Researcher: The target is a DnaA N-terminal domain-containing protein from Actinomycetota, with this sequence: MELQEIRNRWNEVLDAVLEVDRVSWLSFFDARLAEFDGTVLTLDFSDARKLSSSHEFSQVRINQHQILTQAIYKVFNIEVRIAEQ

The starting binder is a nanobody: EVQLVESGGGLVRAGGSLRLSCAASLRISISDIYLVGWFRQDPGKEREFVAAIFWSSGITSYPDSVKGRFTISKDNARNAVYLQMNNLKPEDTAVYYCAVRLNGATPGDKDVYWGQGTQVTVSS

Predicted structure:
Amino acid sequence: MELQEIRNRWNEVLDAVLEVDRVSWLSFFDARLAEFDGTVLTLDFSDARKLSSSHEFSQVRINQHQILTQAIYKVFNIEVRIAEQ
Amino acid sequence: EVQLVESGGGLVRAGGSLRLSCAASLRISISDIYLVGWFRQDPGKEREFVAAIFWSSGITSYPDSVKGRFTISKDNARNAVYLQMNNLKPEDTAVYYCAVRLNGATPGDKDVYWGQGTQVTVSS
Repeated sequence: MELQEIRNRWNEVLDAVLEVDRVSWLSFFDARLAEFDGTVLTLDFSDARKLSSSHEFSQVRINQHQILTQAIYKVFNIEVRIAEQ
Repeated sequence: EVQLVESGGGLVRAGGSLRLSCAASLRISISDIYLVGWFRQDPGKEREFVAAIFWSSGITSYPDSVKGRFTISKDNARNAVYLQMNNLKPEDTAVYYCAVRLNGATPGDKDVYWGQGTQVTVSS
């Protein structure tokens, strides 16, 4: 599975996240898909990070990543881990 | 490149109303738009979500802090989006940004574009 294939249907992933949790959907609204190595999908939040204080991984953010990976599994039937840059 | 221009900000008394506009450059195709949103930010704080409209369905979404007071709408012919803000409160004071998320079919392009912002100041 290539990064562009994930990009082509990313709106389906976002819609699946929205069905579960609007807060999680909003957290990933501004994400750009930067890289995919077959296991780790890297998200880029450059604009959000420039305008807000740095937000380190918290329990809330860990839960949001789980919701996102479940949405990706629903759409693509692949298991990924999420990284942020 | 897509350019977004916000307008309609200003100074208004608490309880008043403003209507913000977000217009895109002529380089965005209507079929490329997934969603348009409004966000706001005070200096030194995180950007806060205010409103979104899904382009194809027309479905809207708002946080509880503005629900019932703010309304997002679109004008397909002008490729523009509006935010009607009623019953404004001092805590609504912020710079308001519009953003467009495009369908992500093109490699290497940005998925989200942001405007420069328009100041809204609500005096008590």

Where does it sit?

Modeller: It covers helical residues including target N11, D15, W25 and F29, and reaches the loop residue D30. Numbering runs sequentially along each chain, without an antibody scheme. All structures and binding outcomes here are computational predictions, not measurements.

Researcher: What happens with F to Y at position 54 and I to S at position 59, both in CDR2?

Modeller: The variant ranks higher and becomes the baseline. Binder F54 packs against target L18 and W25, whereas Y54 hydrogen-bonds to target D15. Position 59 has no steady contact either way. A hydroxyl meeting a carboxylate is a plausible source of the gain, though the substitutions are not separated.

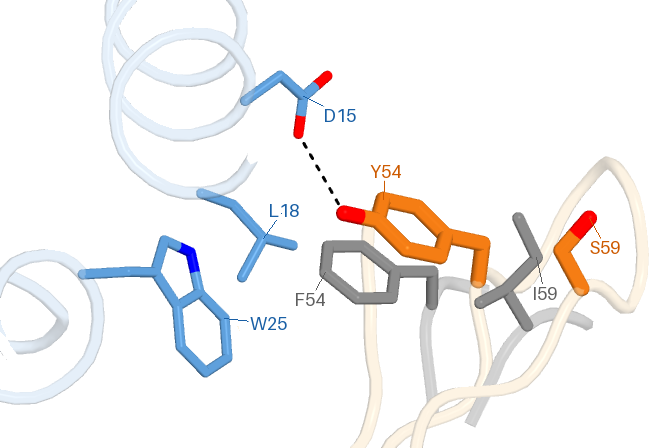
F to Y at position 54 and I to S at position 59 near target D15, L18 and W25, with old side chains gray, new ones orange and target residues blue. The close-ups each come from a single predicted structure, whose polar contacts are dashed; the discussion ignores those that don't recur across predictions.

Researcher: And Y to K at position 34 in CDR1, with A to L at position 105 in CDR3?

Modeller: That pair is predicted to be severely damaging. Binder Y34 rests on target N11 and hydrogen-bonds to D15, while A105 only grazes target N8. The variant has no reliable placement. Lysine could pair with aspartate, but may be a poor replacement for the ring's packing.

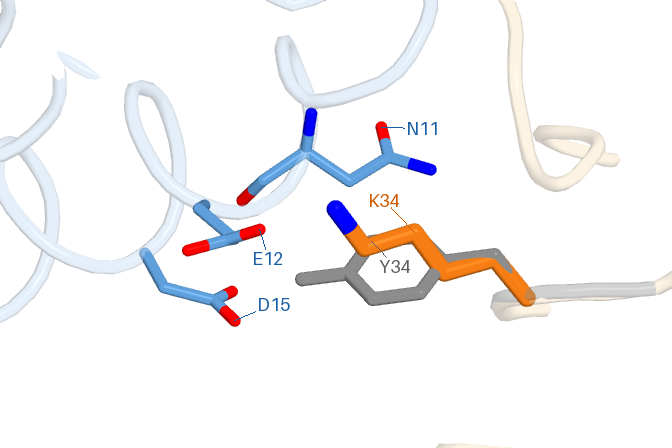
Y to K at position 34, laid onto the baseline pose beside target N11, E12 and D15.

Researcher: What about A to G at position 99 and R to F at position 101, in CDR3?

Modeller: This ranks lower, and its binding mode is uncertain. Binder R101 packs against target L14 and F29 and hydrogen-bonds to N11 and the F29 backbone. Phenylalanine cannot donate those bonds. Glycine also removes the methyl with which A99 brushes target F29.

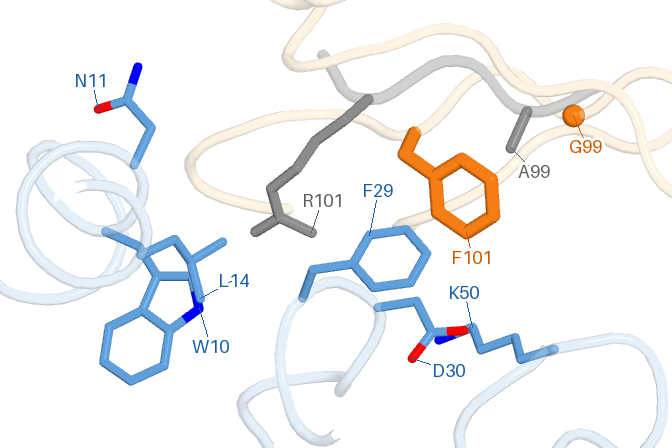
R to F at position 101 and A to G at position 99, near target N11, L14 and F29.

Researcher: Suppose we take Y to M at position 34 and K to M at position 110, in CDR3?

Modeller: The pair is predicted to destabilize the complex greatly, leaving no dependable pose. Methionine removes the like-charge pairing of binder K110 with target R32, but also the hydroxyl that binder Y34 offers target D15. That second loss may be the costly one.

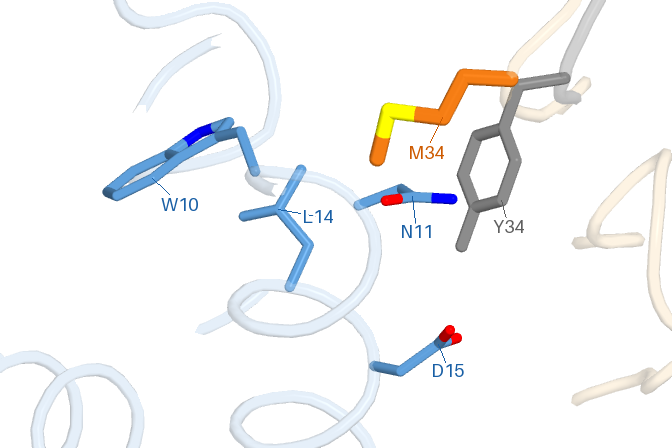
Y to M at position 34, with target N11, L14 and D15.

Researcher: How do A to R at position 99 and G to A at position 108 fare?

Modeller: They rank lower. In the baseline these small CDR3 residues lightly touch target F29 and R7, respectively. Larger side chains might crowd the loop, but the variant's placement is too uncertain to show that.

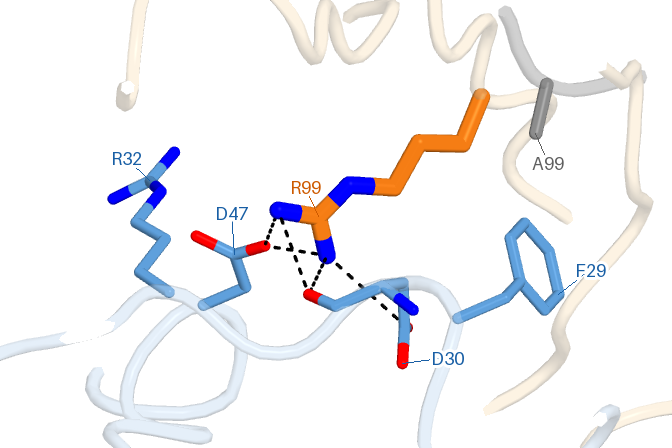
A to R at position 99, near target F29, D30 and R32.

Researcher: And R to N at position 101, with G to L at position 104?

Modeller: The variant ranks far lower, without a convincing pose. Asparagine can hydrogen-bond, but probably lacks the reach to link target N11 and F29 as arginine does. Leucine adds bulk where binder G104 skims target Q4, R7, N8 and N11, so either could contribute.

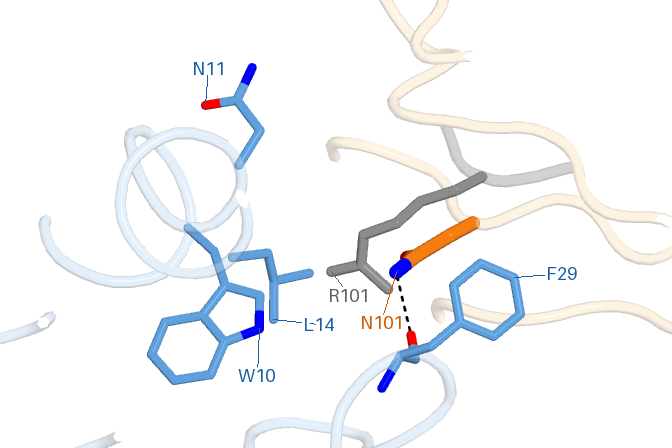
R to N at position 101, among target W10, N11, L14 and F29.

Researcher: What of S to D at position 61 in CDR2, with R to Y at position 101?

Modeller: These are predicted to be very damaging, and the docking is unresolved. Binder S61 lies just against target R22, where an acid might seem welcome. Tyrosine's single hydroxyl, however, is unlikely to reproduce the hydrogen bonds of binder R101.

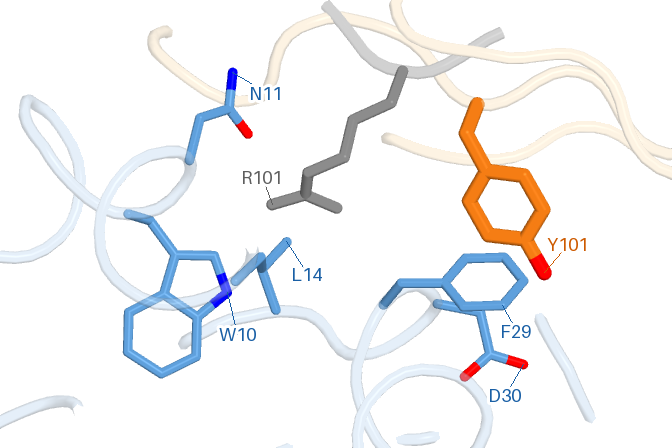
R to Y at position 101, beside target N11, L14 and F29.

Researcher: Now G to L at position 104, with K to P at position 110?

Modeller: This is predicted to be tolerated, ranking about level, and the baseline stays. Binder L104 brushes target R7 and N8. P110 sheds the positive charge near target R32 but loses most of the packing there, while binder R101 gains packing on target N11. Since leucine can fit at 104, its earlier poor result more likely reflects losing R101.

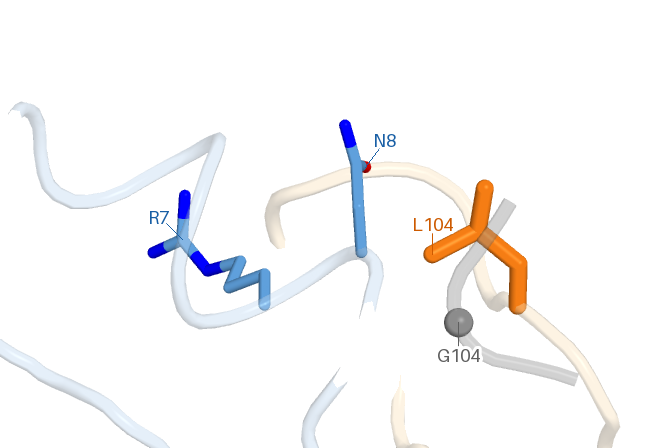
G to L at position 104, next to target R7 and N8.

Researcher: What do L to K at position 102 and A to E at position 105 do?

Modeller: They are predicted to destabilize the complex. The backbone of binder L102 hydrogen-bonds to target N11, which K102 merely grazes. E105 adds only a faint contact with target Q4 to that with N8. A small shift in CDR3 may be what breaks the backbone bond.

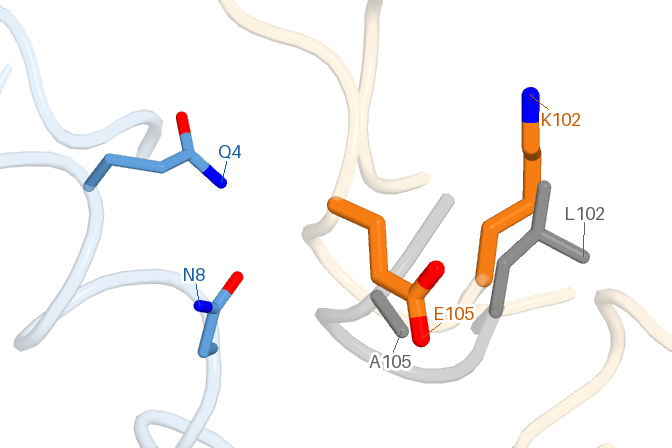
A to E at position 105 and L to K at position 102, with target Q4 and N8.

Researcher: And A to H at position 105, with K to E at position 110?

Modeller: The variant ranks lower and cannot be placed with confidence. Glutamate ought to complement target R32, so the old contacts do not readily explain this. Histidine may be too bulky beside target N8.

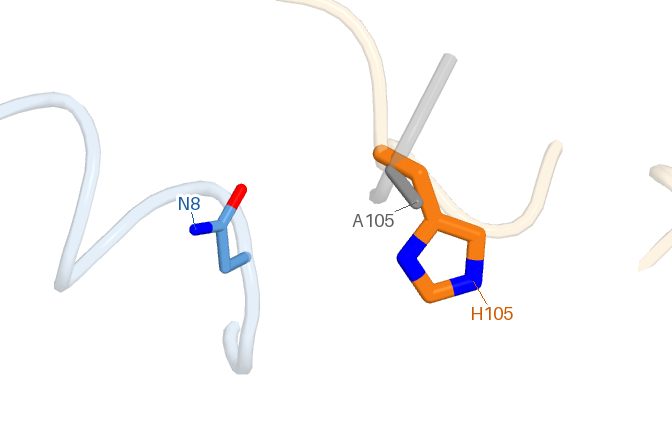
A to H at position 105, beside target N8.

Researcher: How about Y to L at position 34 and S to A at position 61?

Modeller: That is predicted to be damaging, and the binder shifts. L34 has no bond to target D15 and only skims R7, N8, W10 and N11, while A61 grazes target L18 instead of R22. Binder Y54 and P63 gain packing, but R101 and L102 both lose their hydrogen bonds to target N11. This suggests Y34 helps hold the binder in register.

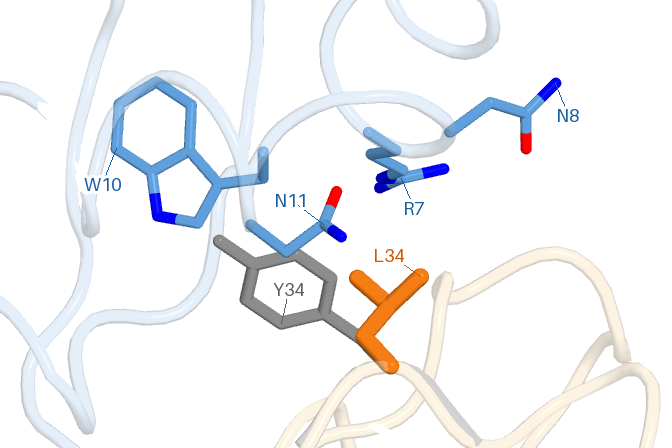
Y to L at position 34, with the old binder laid onto the new pose, near target R7, N8, W10 and N11.

Researcher: What follows from P to A at position 107 and K to Y at position 110?

Modeller: The pair is predicted to be highly advantageous, and both enter the baseline. Binder Y110 keeps the packing on target R32 without lysine's like charge, and aromatic rings generally suit arginine. A107 lightly touches target Q4, where proline has no steady contact. Binder Y34 and Y54 also gain packing on target D15, as does A99 on target F29. The tyrosine offers the clearer explanation, but removing proline may help the loop settle.

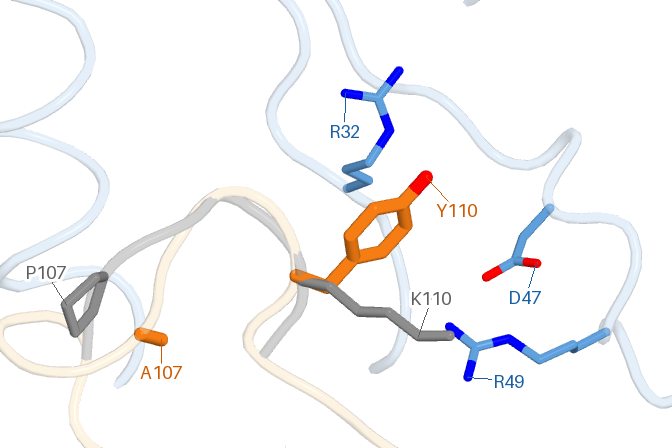
K to Y at position 110 and P to A at position 107, with target R32, D47 and R49.

Researcher: Then R to S at position 101, with D to K at position 109?

Modeller: This ranks far below the new baseline, with no trustworthy pose. Binder D109 forms salt bridges with target R7 and R32, so lysine would put a positive charge between two others. Serine is also probably too short to replace the contacts of binder R101.

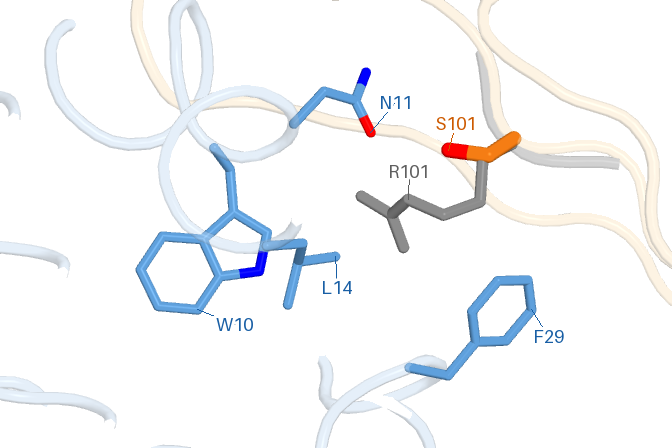
R to S at position 101, laid onto the baseline pose among target N11, L14 and F29.

Researcher: And R to F at position 101, with D to W at position 109?

Modeller: A large destabilization is predicted, and no clear binding mode emerges. Both rings offer packing surface, but neither can replace the original polar links, from binder R101 to target N11 and F29 and from binder D109 to the two target arginines. Their separate costs are unknown.

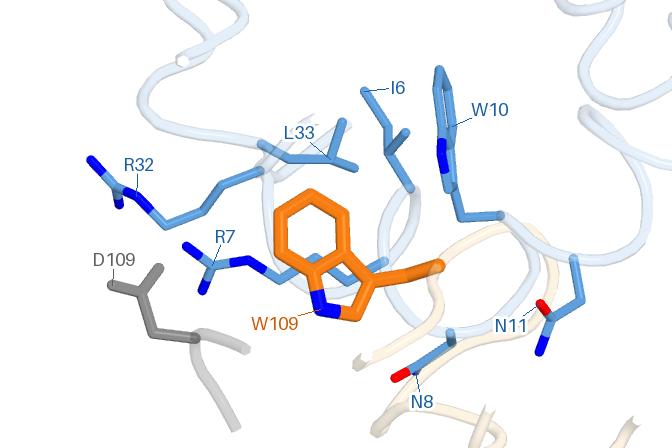
D to W at position 109, laid onto the baseline pose near target R7, W10 and R32.

Researcher: What about Y to W at position 34 and L to I at position 35, in CDR1?

Modeller: Although conservative, they rank far lower and leave the pose in doubt. Tryptophan is larger and lacks the hydroxyl for target D15. Isoleucine branches nearer the backbone, which may disturb the fit binder L35 has against target F29.

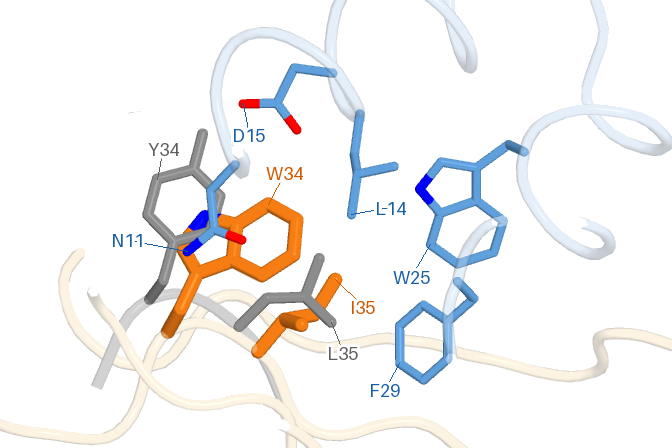
Y to W at position 34 and L to I at position 35, with target N11, D15 and F29.

Researcher: Take T to R at position 106 and Y to R at position 110?

Modeller: They are predicted to be strongly damaging. Binder R110 gains a salt bridge with target D47 but brings positive charge back against target R32. R106 only brushes target Q4, which threonine does not steadily contact. Binder D109 loses its bridge to target R7, and packing on target L26 and F29 thins. Repulsion plausibly outweighs the new bridge.

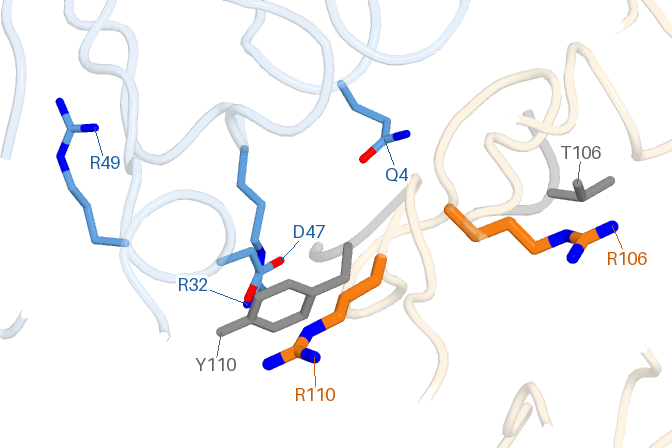
Y to R at position 110 and T to R at position 106, with target Q4, R32 and D47.

Researcher: And S to Y at position 61, with V to K at position 112 in CDR3?

Modeller: The variant ranks far lower, and its placement is unreliable. Binder V112 packs against target F29 and D30. Lysine might attract the aspartate but would likely spoil that compact fit, and tyrosine at 61 could crowd target R22.

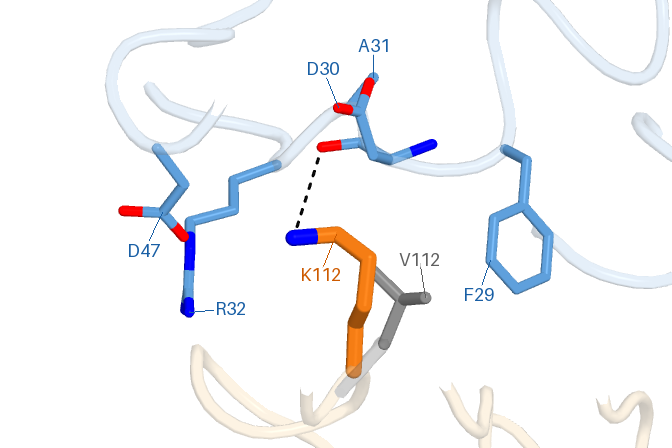
V to K at position 112, near target F29, D30 and R32.

Researcher: What about Y to T at position 54 and G to T at position 104?

Modeller: These are predicted to destabilize the complex sharply, with no credible pose. Threonine keeps a hydroxyl but probably cannot reach target D15, which binder Y54 both packs against and bonds to. Leucine's tolerance at 104 points toward position 54, though threonine's branching could strain CDR3.

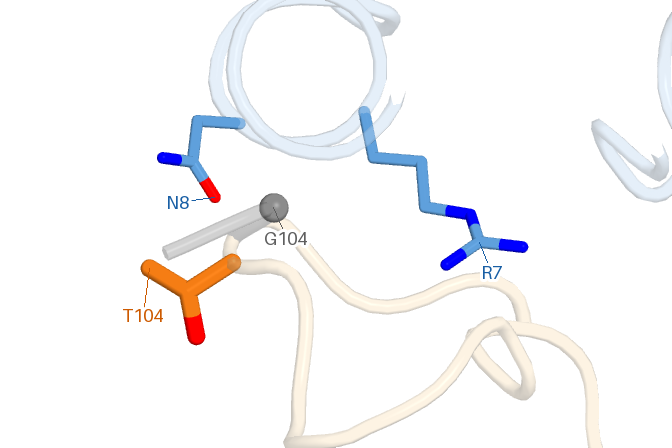
G to T at position 104, beside target R7 and N8.

Researcher: Which design comes out best overall?

Modeller: It carries F to Y at position 54, I to S at position 59, P to A at position 107 and K to Y at position 110. It ranks far higher than the start, with moderate confidence in its predicted interface. Its sequence is: EVQLVESGGGLVRAGGSLRLSCAASLRISISDIYLVGWFRQDPGKEREFVAAIYWSSGSTSYPDSVKGRFTISKDNARNAVYLQMNNLKPEDTAVYYCAVRLNGATAGDYDVYWGQGTQVTVSS

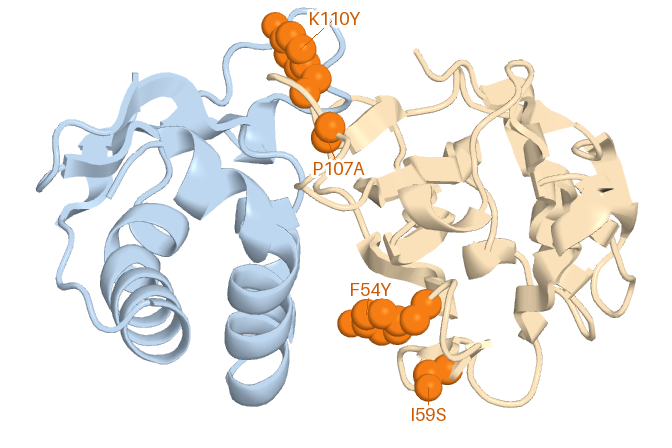
The whole final complex, with the target pale blue, the binder pale orange and the side chains that differ from the start as orange spheres.

Researcher: So what does this target want from a binder?

Modeller: The predictions favor tyrosines at binder positions 34 and 54, both bonding to target D15, and arginine at 101, spanning target N11, L14 and F29. Around the target arginines, they favor acidic D109 for R7 and R32, and aromatic Y110 against R32. Binder L35, A99 and V112 supply compact nonpolar packing on target F29, while framework F39, F49 and W114 cover target W25, L26 and F29, and binder R47 pairs with target D30.

They disfavor positive charge beside target R32, replacing binder Y34 or R101, and disturbing the L102 backbone bond to target N11. Since the substitutions come in pairs, each single-position preference remains an inference.